# Side-chain swaps in a minibinder for an IS200/IS605 transposase

The target is an IS200/IS605 family transposase from the Terrabacteria group.

Target sequence: MKGNYTKANRSVYRLTVHIVLVTKYRRLVISEQILIRLKQICSDTCVKWDCNLVEFNGEKDHIHLLVDLNPKVAPVKLIANIKTVTSRLIRQEFSEYLKRFYGDKKVFWTGSYFVASCGGVTIEQLKSYVQNQDTPSGNSPPANPSGITGDPLPV

Starting binder: QLIFVIVPFREEGETIEELIADFKDMIDIIRSWLKESGESEEALKMLEKMEKKRLKILEQELEEERQ

Here is the predicted structure of the unmutated complex.
Amino acid sequence: MKGNYTKANRSVYRLTVHIVLVTKYRRLVISEQILIRLKQICSDTCVKWDCNLVEFNGEKDHIHLLVDLNPKVAPVKLIANIKTVTSRLIRQEFSEYLKRFYGDKKVFWTGSYFVASCGGVTIEQLKSYVQNQDTPSGNSPPANPSGITGDPLPV
Amino acid sequence: QLIFVIVPFREEGETIEELIADFKDMIDIIRSWLKESGESEEALKMLEKMEKKRLKILEQELEEERQ
Repeated sequence: MKGNYTKANRSVYRLTVHIVLVTKYRRLVISEQILIRLKQICSDTCVKWDCNLVEFNGEKDHIHLLVDLNPKVAPVKLIANIKTVTSRLIRQEFSEYLKRFYGDKKVFWTGSYFVASCGGVTIEQLKSYVQNQDTPSGNSPPANPSGITGDPLPV
Repeated sequence: QLIFVIVPFREEGETIEELIADFKDMIDIIRSWLKESGESEEALKMLEKMEKKRLKILEQELEEERQ
């Protein structure tokens, strides 16, 4: 197999997730300029995690990402990092524009997010998370991770 | 086979009412996306079940805080 096809084979069996992020208070804040920038940040972030942003779409109040995950990457940690980096950079780069929507609040996304998978390990991790939401700490959402790199979730 | 989850997260200082509103907003967006994507009735039923289960939990938490 020539060149790039060998590397592509390592991602074929996975590990593709759909992610949806929604703007805080569902404000219609995502302009065309912000959307272009969000795509760049998401793509760069996925590369840093050795993942691939396959598709990116957005509306004024939410974005959809399709990501090929590295099997060693915990989806929850990648998503948390995407949310953190996009929020920080967009708030820095578009601060005057965002003031009209959020004032001085340091927010951009809701805390909640959607993730969907039709792959192997990722499906098992998502199923386990859903099934265990009623554990002793299951009444609260997971805390935002502070780290950029995370250990993979246990299988 | 499609498997999905909405991961709720209550931010510091956020009320349960705000969390419920955020969750409903996410559900509405995902419902629209599933319909536009031509997903099966089974996927829409899965979303409805998740919505009802999670909202029941959140509404119970809201009632507990008011007591």

All structures and binding effects described here are computed predictions, not measurements.

## Step 1: F9P + I30F

The binder's loop residue F9 rests against target G111, and its helical I30 against target V20 and F114. The pair is predicted to be very damaging, and the starting binder remains the parent, the design on which swaps are made and judged.

P9 meets target S146 instead, and F30 keeps only F114. The binder's strand slips, with L2 replacing I3 as the backbone partner of target S117. Either swap could be responsible.

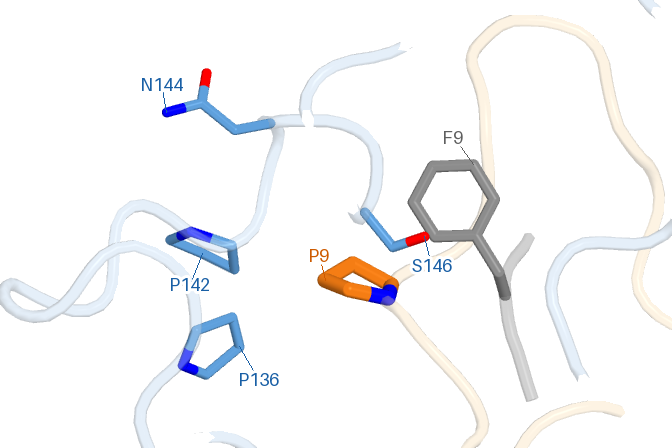
F9P near target P136, P142, N144 and S146, with the old binder overlaid on the new pose, the old side chain gray, the new orange and target residues blue. Only one of the repeated predictions is pictured each time, with dashes for its possible hydrogen bonds; the discussion ignores those that don't recur across predictions.

## Step 2: I29V

I29, in the binder's first helix, touches target V22, R26 and H62. The modelled interaction gets stronger, and this design becomes the parent.

Valine keeps the same partners. As the binder resettles, its D22 gains a hydrogen bond to the target's G111 backbone and its M26 reaches S112. The smaller side chain may let the helix seat better.

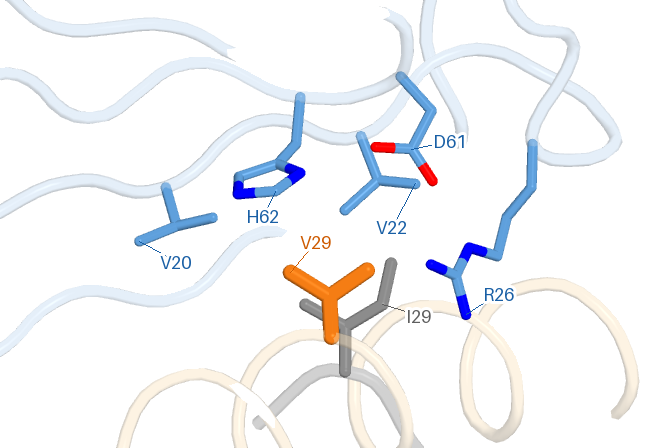
I29V beside target V20, V22, R26 and H62.

## Step 3: V5S + W33Q

Binder V5 pairs its backbone with target V115 and touches L126, while W33 lies against target H18, H64 and F114. The combination is predicted to be harmful.

Serine keeps the backbone bond but loses L126, and glutamine only grazes H62 and H64. Both give up nonpolar contact, so either could contribute.

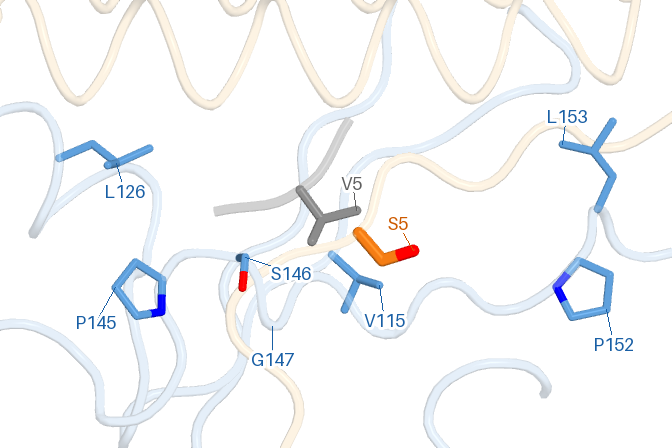
V5S near target V115 and L126.

## Step 4: D25N

The binder's helical D25 sits against target R26. With asparagine, the modelled interaction weakens.

The R26 contact survives, but binder D22 loses its bond to G111 and M26 leaves F114. A negative charge probably suits the neighboring arginine better than a neutral amide.

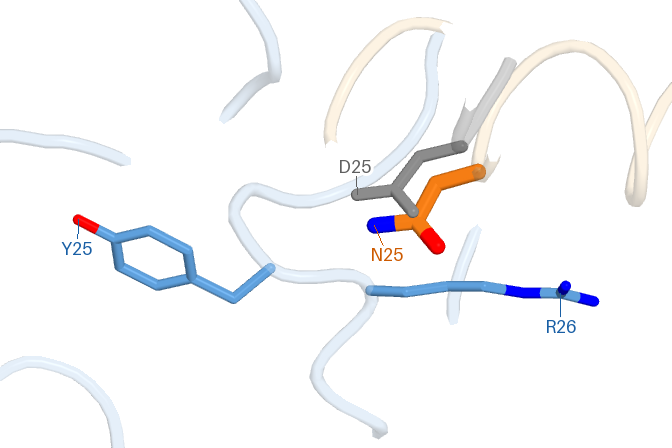
D25N beside target Y25 and R26.

## Step 5: I6Y + L47V

I6, on the binder's strand, touches target F114; L47, in its second helix, has no lasting target partner. Together the swaps are predicted to be damaging.

Tyrosine trades F114 for a hydrogen bond to target S112, and binder E18 bonds to target Y25. These polar gains may not repay the lost nonpolar contact, though V47, still without a partner, could affect the binder's own fold.

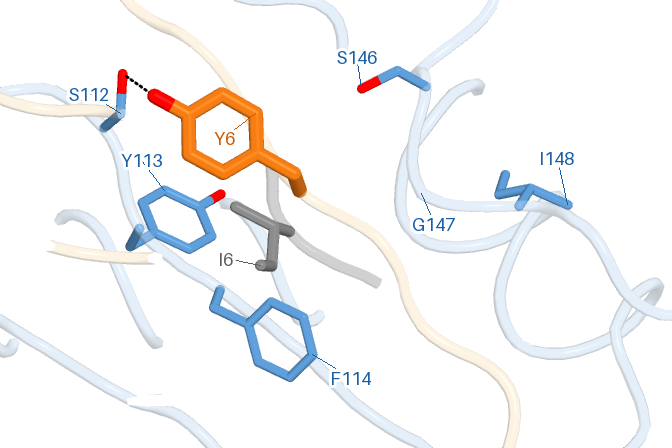
I6Y near target S112, Y113 and F114.

## Step 6: I6L

Binder I6, against target F114, now changes alone. The modelled interaction is weaker than the parent's.

Leucine still touches F114, so the contacts do not explain the loss. Isoleucine's branch at the beta carbon generally favors strands, which may matter here.

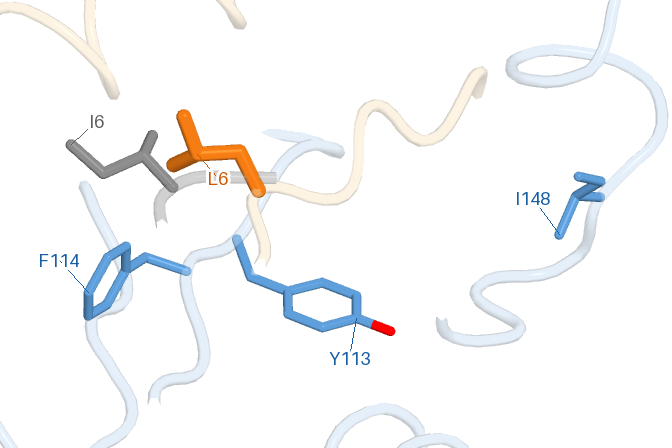
I6L beside target Y113 and F114.

## Step 7: D25Q

This swap replaces binder D25, the neighbor of target R26, with a longer amide. It is predicted to be harmful.

Glutamine reaches target Y25 as well as R26, yet does not make up for aspartate. Both amides tried here remove the charge, which suggests that the charge matters.

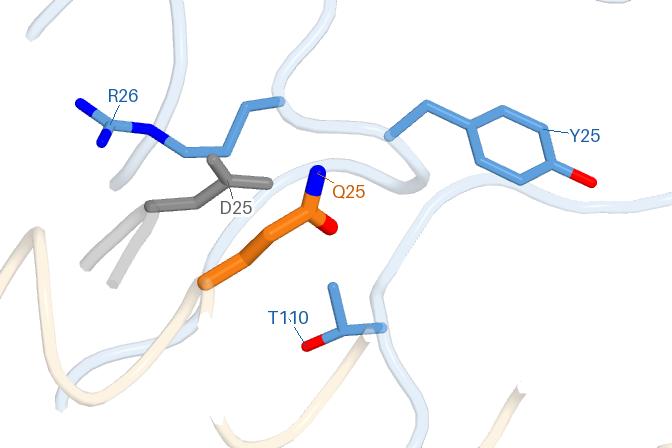
D25Q beside target Y25, R26 and T110.

## Step 8: V29L + R54Q

Binder V29 touches target V22, R26 and H62, while R54, in the second helix, only brushes target residues 144 to 146. The modelled interaction becomes much weaker.

Leucine retains only H62, Q54 has no steady partner, and binder M26 loses F114. A poor fit for the larger residue would agree with step 2, but R54Q may share the blame.

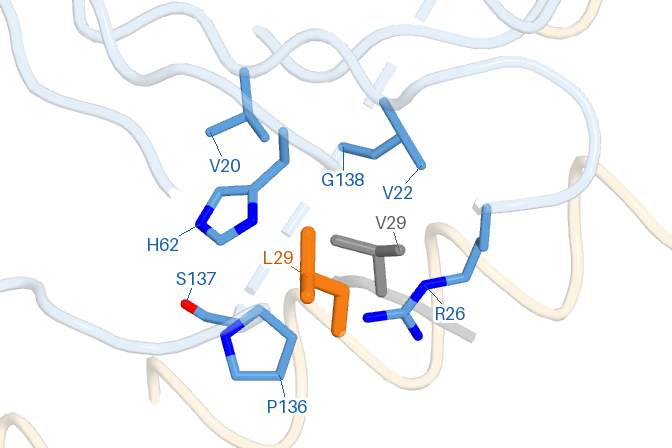
V29L near target V20, V22, R26 and H62.

## Step 9: W33H

The binder's W33 spans target H18, H64 and F114. Histidine in its place is predicted to be damaging.

The smaller ring reaches only H64, although binder V5 picks up target V130. As with glutamine in step 3, the broad surface of tryptophan seems hard to replace.

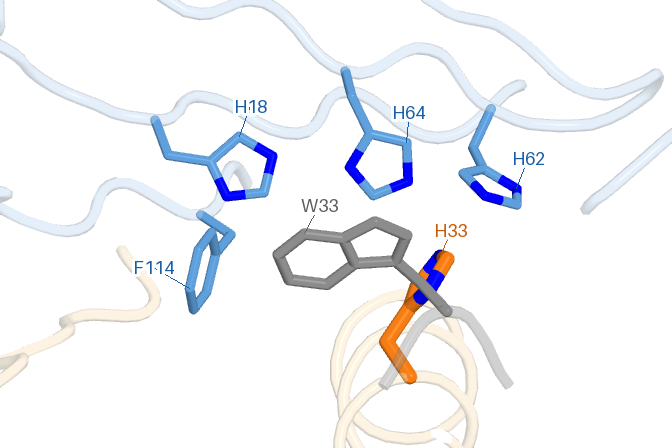
W33H among target H18, H62, H64 and F114.

## Step 10: I30W

Binder I30 lies against target V20 and F114. This swap is predicted to be very harmful.

Tryptophan touches both, but binder V5 and V7 lose their backbone bonds to target V115 and Y113. New contacts, including a salt bridge from binder E18 to target K105, do not compensate. The bulky ring probably pries the strand away.

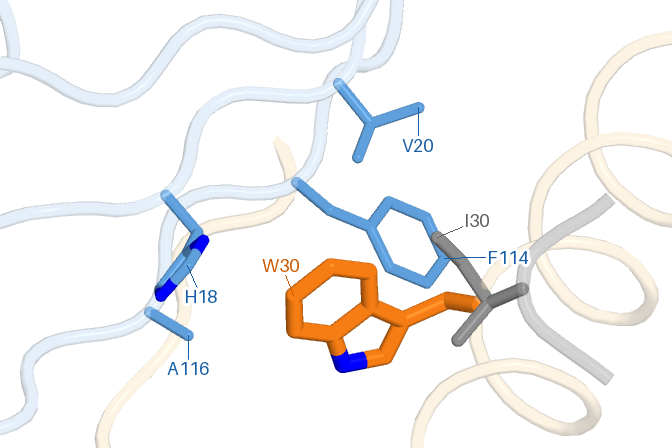
I30W among target H18, V20, F114 and A116.

## Step 11: F9Q + M26I

Binder F9 touches target G111 and P136, and the helical M26 spreads over target V20, V22, S112, Y113 and F114. The pair is predicted to be tolerated, with no clear gain, so the parent stays.

Q9 keeps G111, while I26 gives up V20 and F114. Those contacts may be dispensable, or the swaps may offset each other.

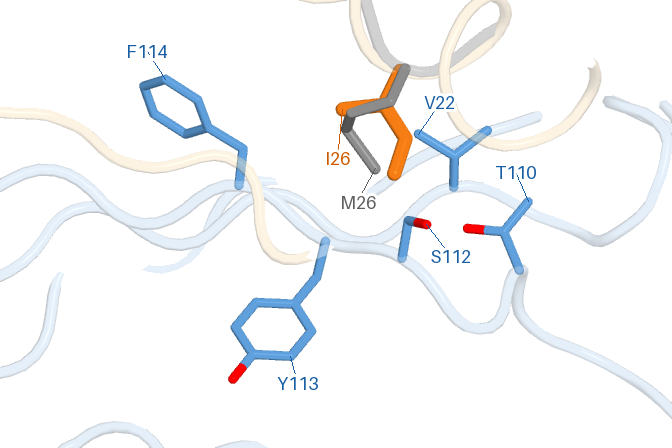
M26I near target V22, S112, Y113 and F114, with the old binder overlaid on the new pose.

## Step 12: F9E + E11L

In the binder's loop, F9 touches target G111 and P136, and E11 also meets G111. The pair is predicted to be advantageous and joins I29V in the new parent.

E9 forms a salt bridge with target K83, and L11 adds contact with target K24. Binder V7 gains V130, while M26 loses F114. The acid may be better placed at position 9, and leucine may suit lysine's hydrocarbon stem, but neither swap is tested alone.

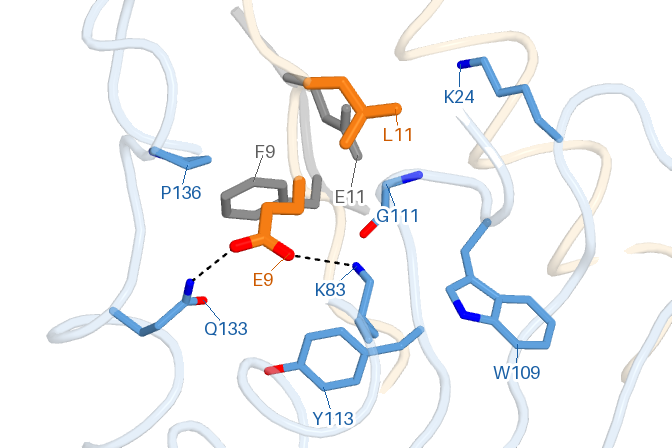
F9E + E11L near target K24, K83, G111 and P136.

## Step 13: M50W + R54V

Neither M50 nor R54, both in the binder's second helix, holds a steady target contact in the parent. The modelled interaction gets weaker.

The replacements find no steady partners either. The binder sits differently, but its contacts offer no explanation.

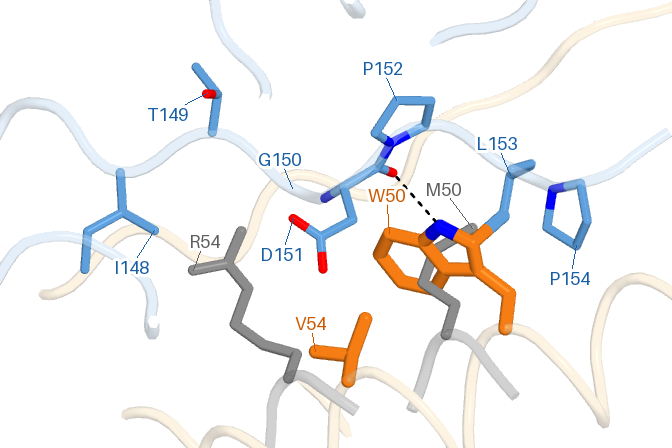
M50W + R54V with target residues I148 to P154.

## Step 14: V7P

Binder V7 makes a backbone hydrogen bond with target Y113 and touches Y113 and V130. Proline here is predicted to be harmful.

That bond and the V130 contact disappear, and binder I3 and F4 lose I123 and A116. Proline has no backbone NH to donate, which likely loosens the strand pairing.

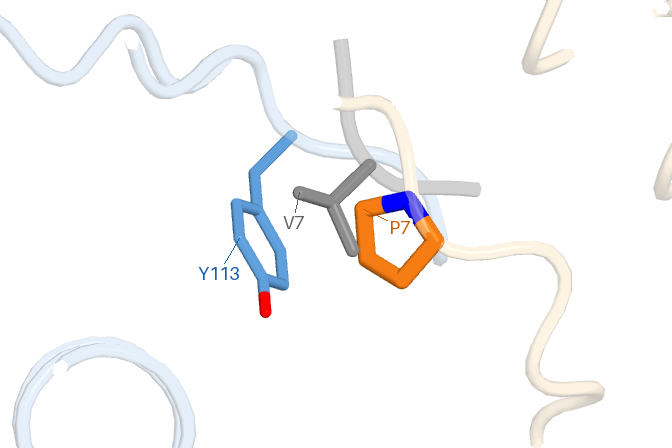
V7P beside target Y113, with the old binder overlaid on the new pose.

## Step 15: I3V + D22I

Binder I3 pairs with the target's S117 backbone and touches I123. Binder D22 forms a salt bridge with target K24, touches T110 and bonds to the G111 backbone. The combination is predicted to be severely damaging.

No reliable bound arrangement emerges, so new contacts cannot be assigned. Isoleucine cannot make the polar bonds of D22, a plausible cause, though I3V is not ruled out.

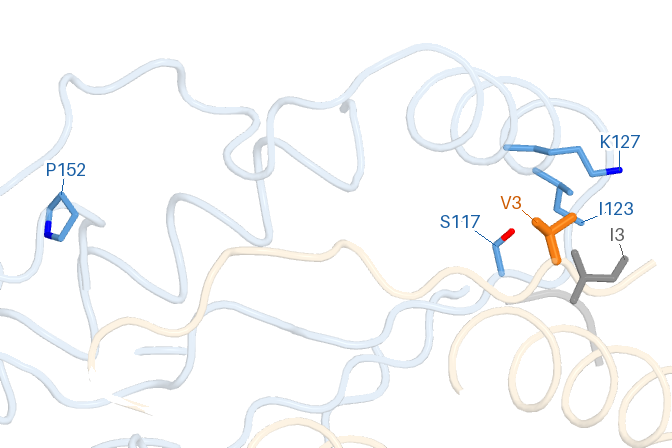
I3V near target S117, I123 and K127.

## Step 16: I30P

Binder I30 still rests on target V20 and F114. The swap is predicted to be harmless but no clear improvement, and is not kept.

Proline retains only F114. Binder V29 takes up V20 but leaves R26, and D22 loses its bond to G111. Although proline usually strains helices, this site seems to accept a small residue more readily than a large one.

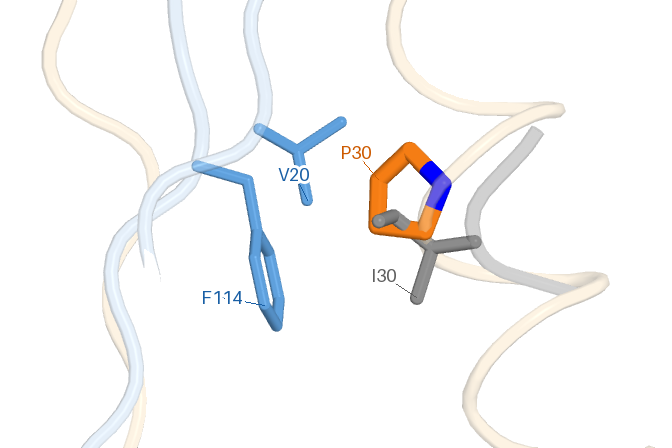
I30P beside target V20 and F114.

## Step 17: I3N + I30V

Binder I3 bonds to the target's S117 backbone and touches I123, while I30 meets V20 and F114. The pair is predicted to be helpful, and both swaps are kept.

N3 preserves both contacts, and V30 keeps only F114. Less bulk at position 30 may ease the fit, but the contacts show no obvious gain and neither swap can be credited separately.

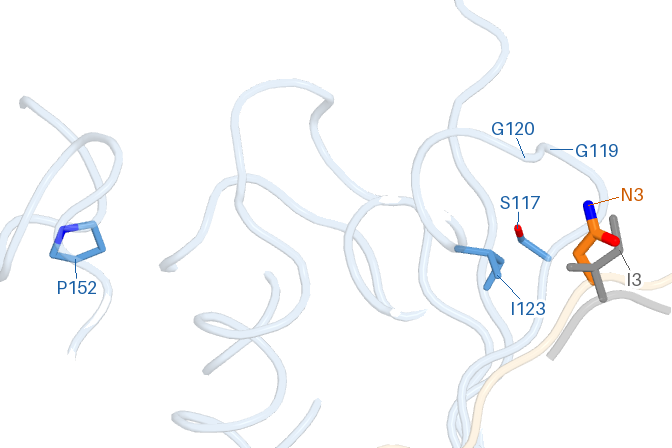
I3N near target S117, G119, G120 and I123.

## What this target wants from a binder

The best design carries I3N + F9E + E11L + I29V + I30V. It is predicted to bind far better than the starting binder, with a confidently modelled interface.

Final binder: QLNFVIVPERLEGETIEELIADFKDMIDVVRSWLKESGESEEALKMLEKMEKKRLKILEQELEEERQ

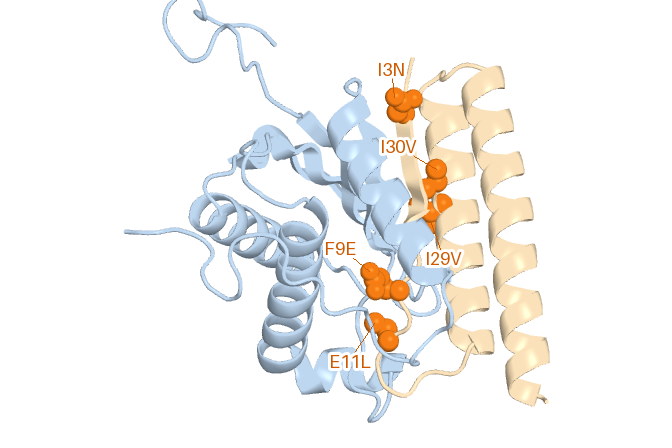
The final complex, with the target pale blue, the binder pale orange and side chains that differ from the start as orange spheres.

The predictions favor a binder strand whose positions 3, 5 and 7 pair with the backbone of target S117, V115 and Y113. Position 3 can be polar, while valines at 5 and 7 meet the target's helix around L126 and V130, and F4 and I6 cover F114.

On the binder's first helix, they favor compact side chains at 29 and 30, tryptophan at 33, and acids at 22 and 25 facing target K24 and R26. M26 makes broad contact but may be replaceable. In the loop, E9 and L11 are favored together; in the final model, E9 bonds to target Y129 rather than K83.

The predictions argue against proline at 7, leucine at 6, neutral amides at 25, bulky rings at 30 and smaller polar residues at 33. Paired swaps also suggest caution about removing the acid at 22 or enlarging position 29.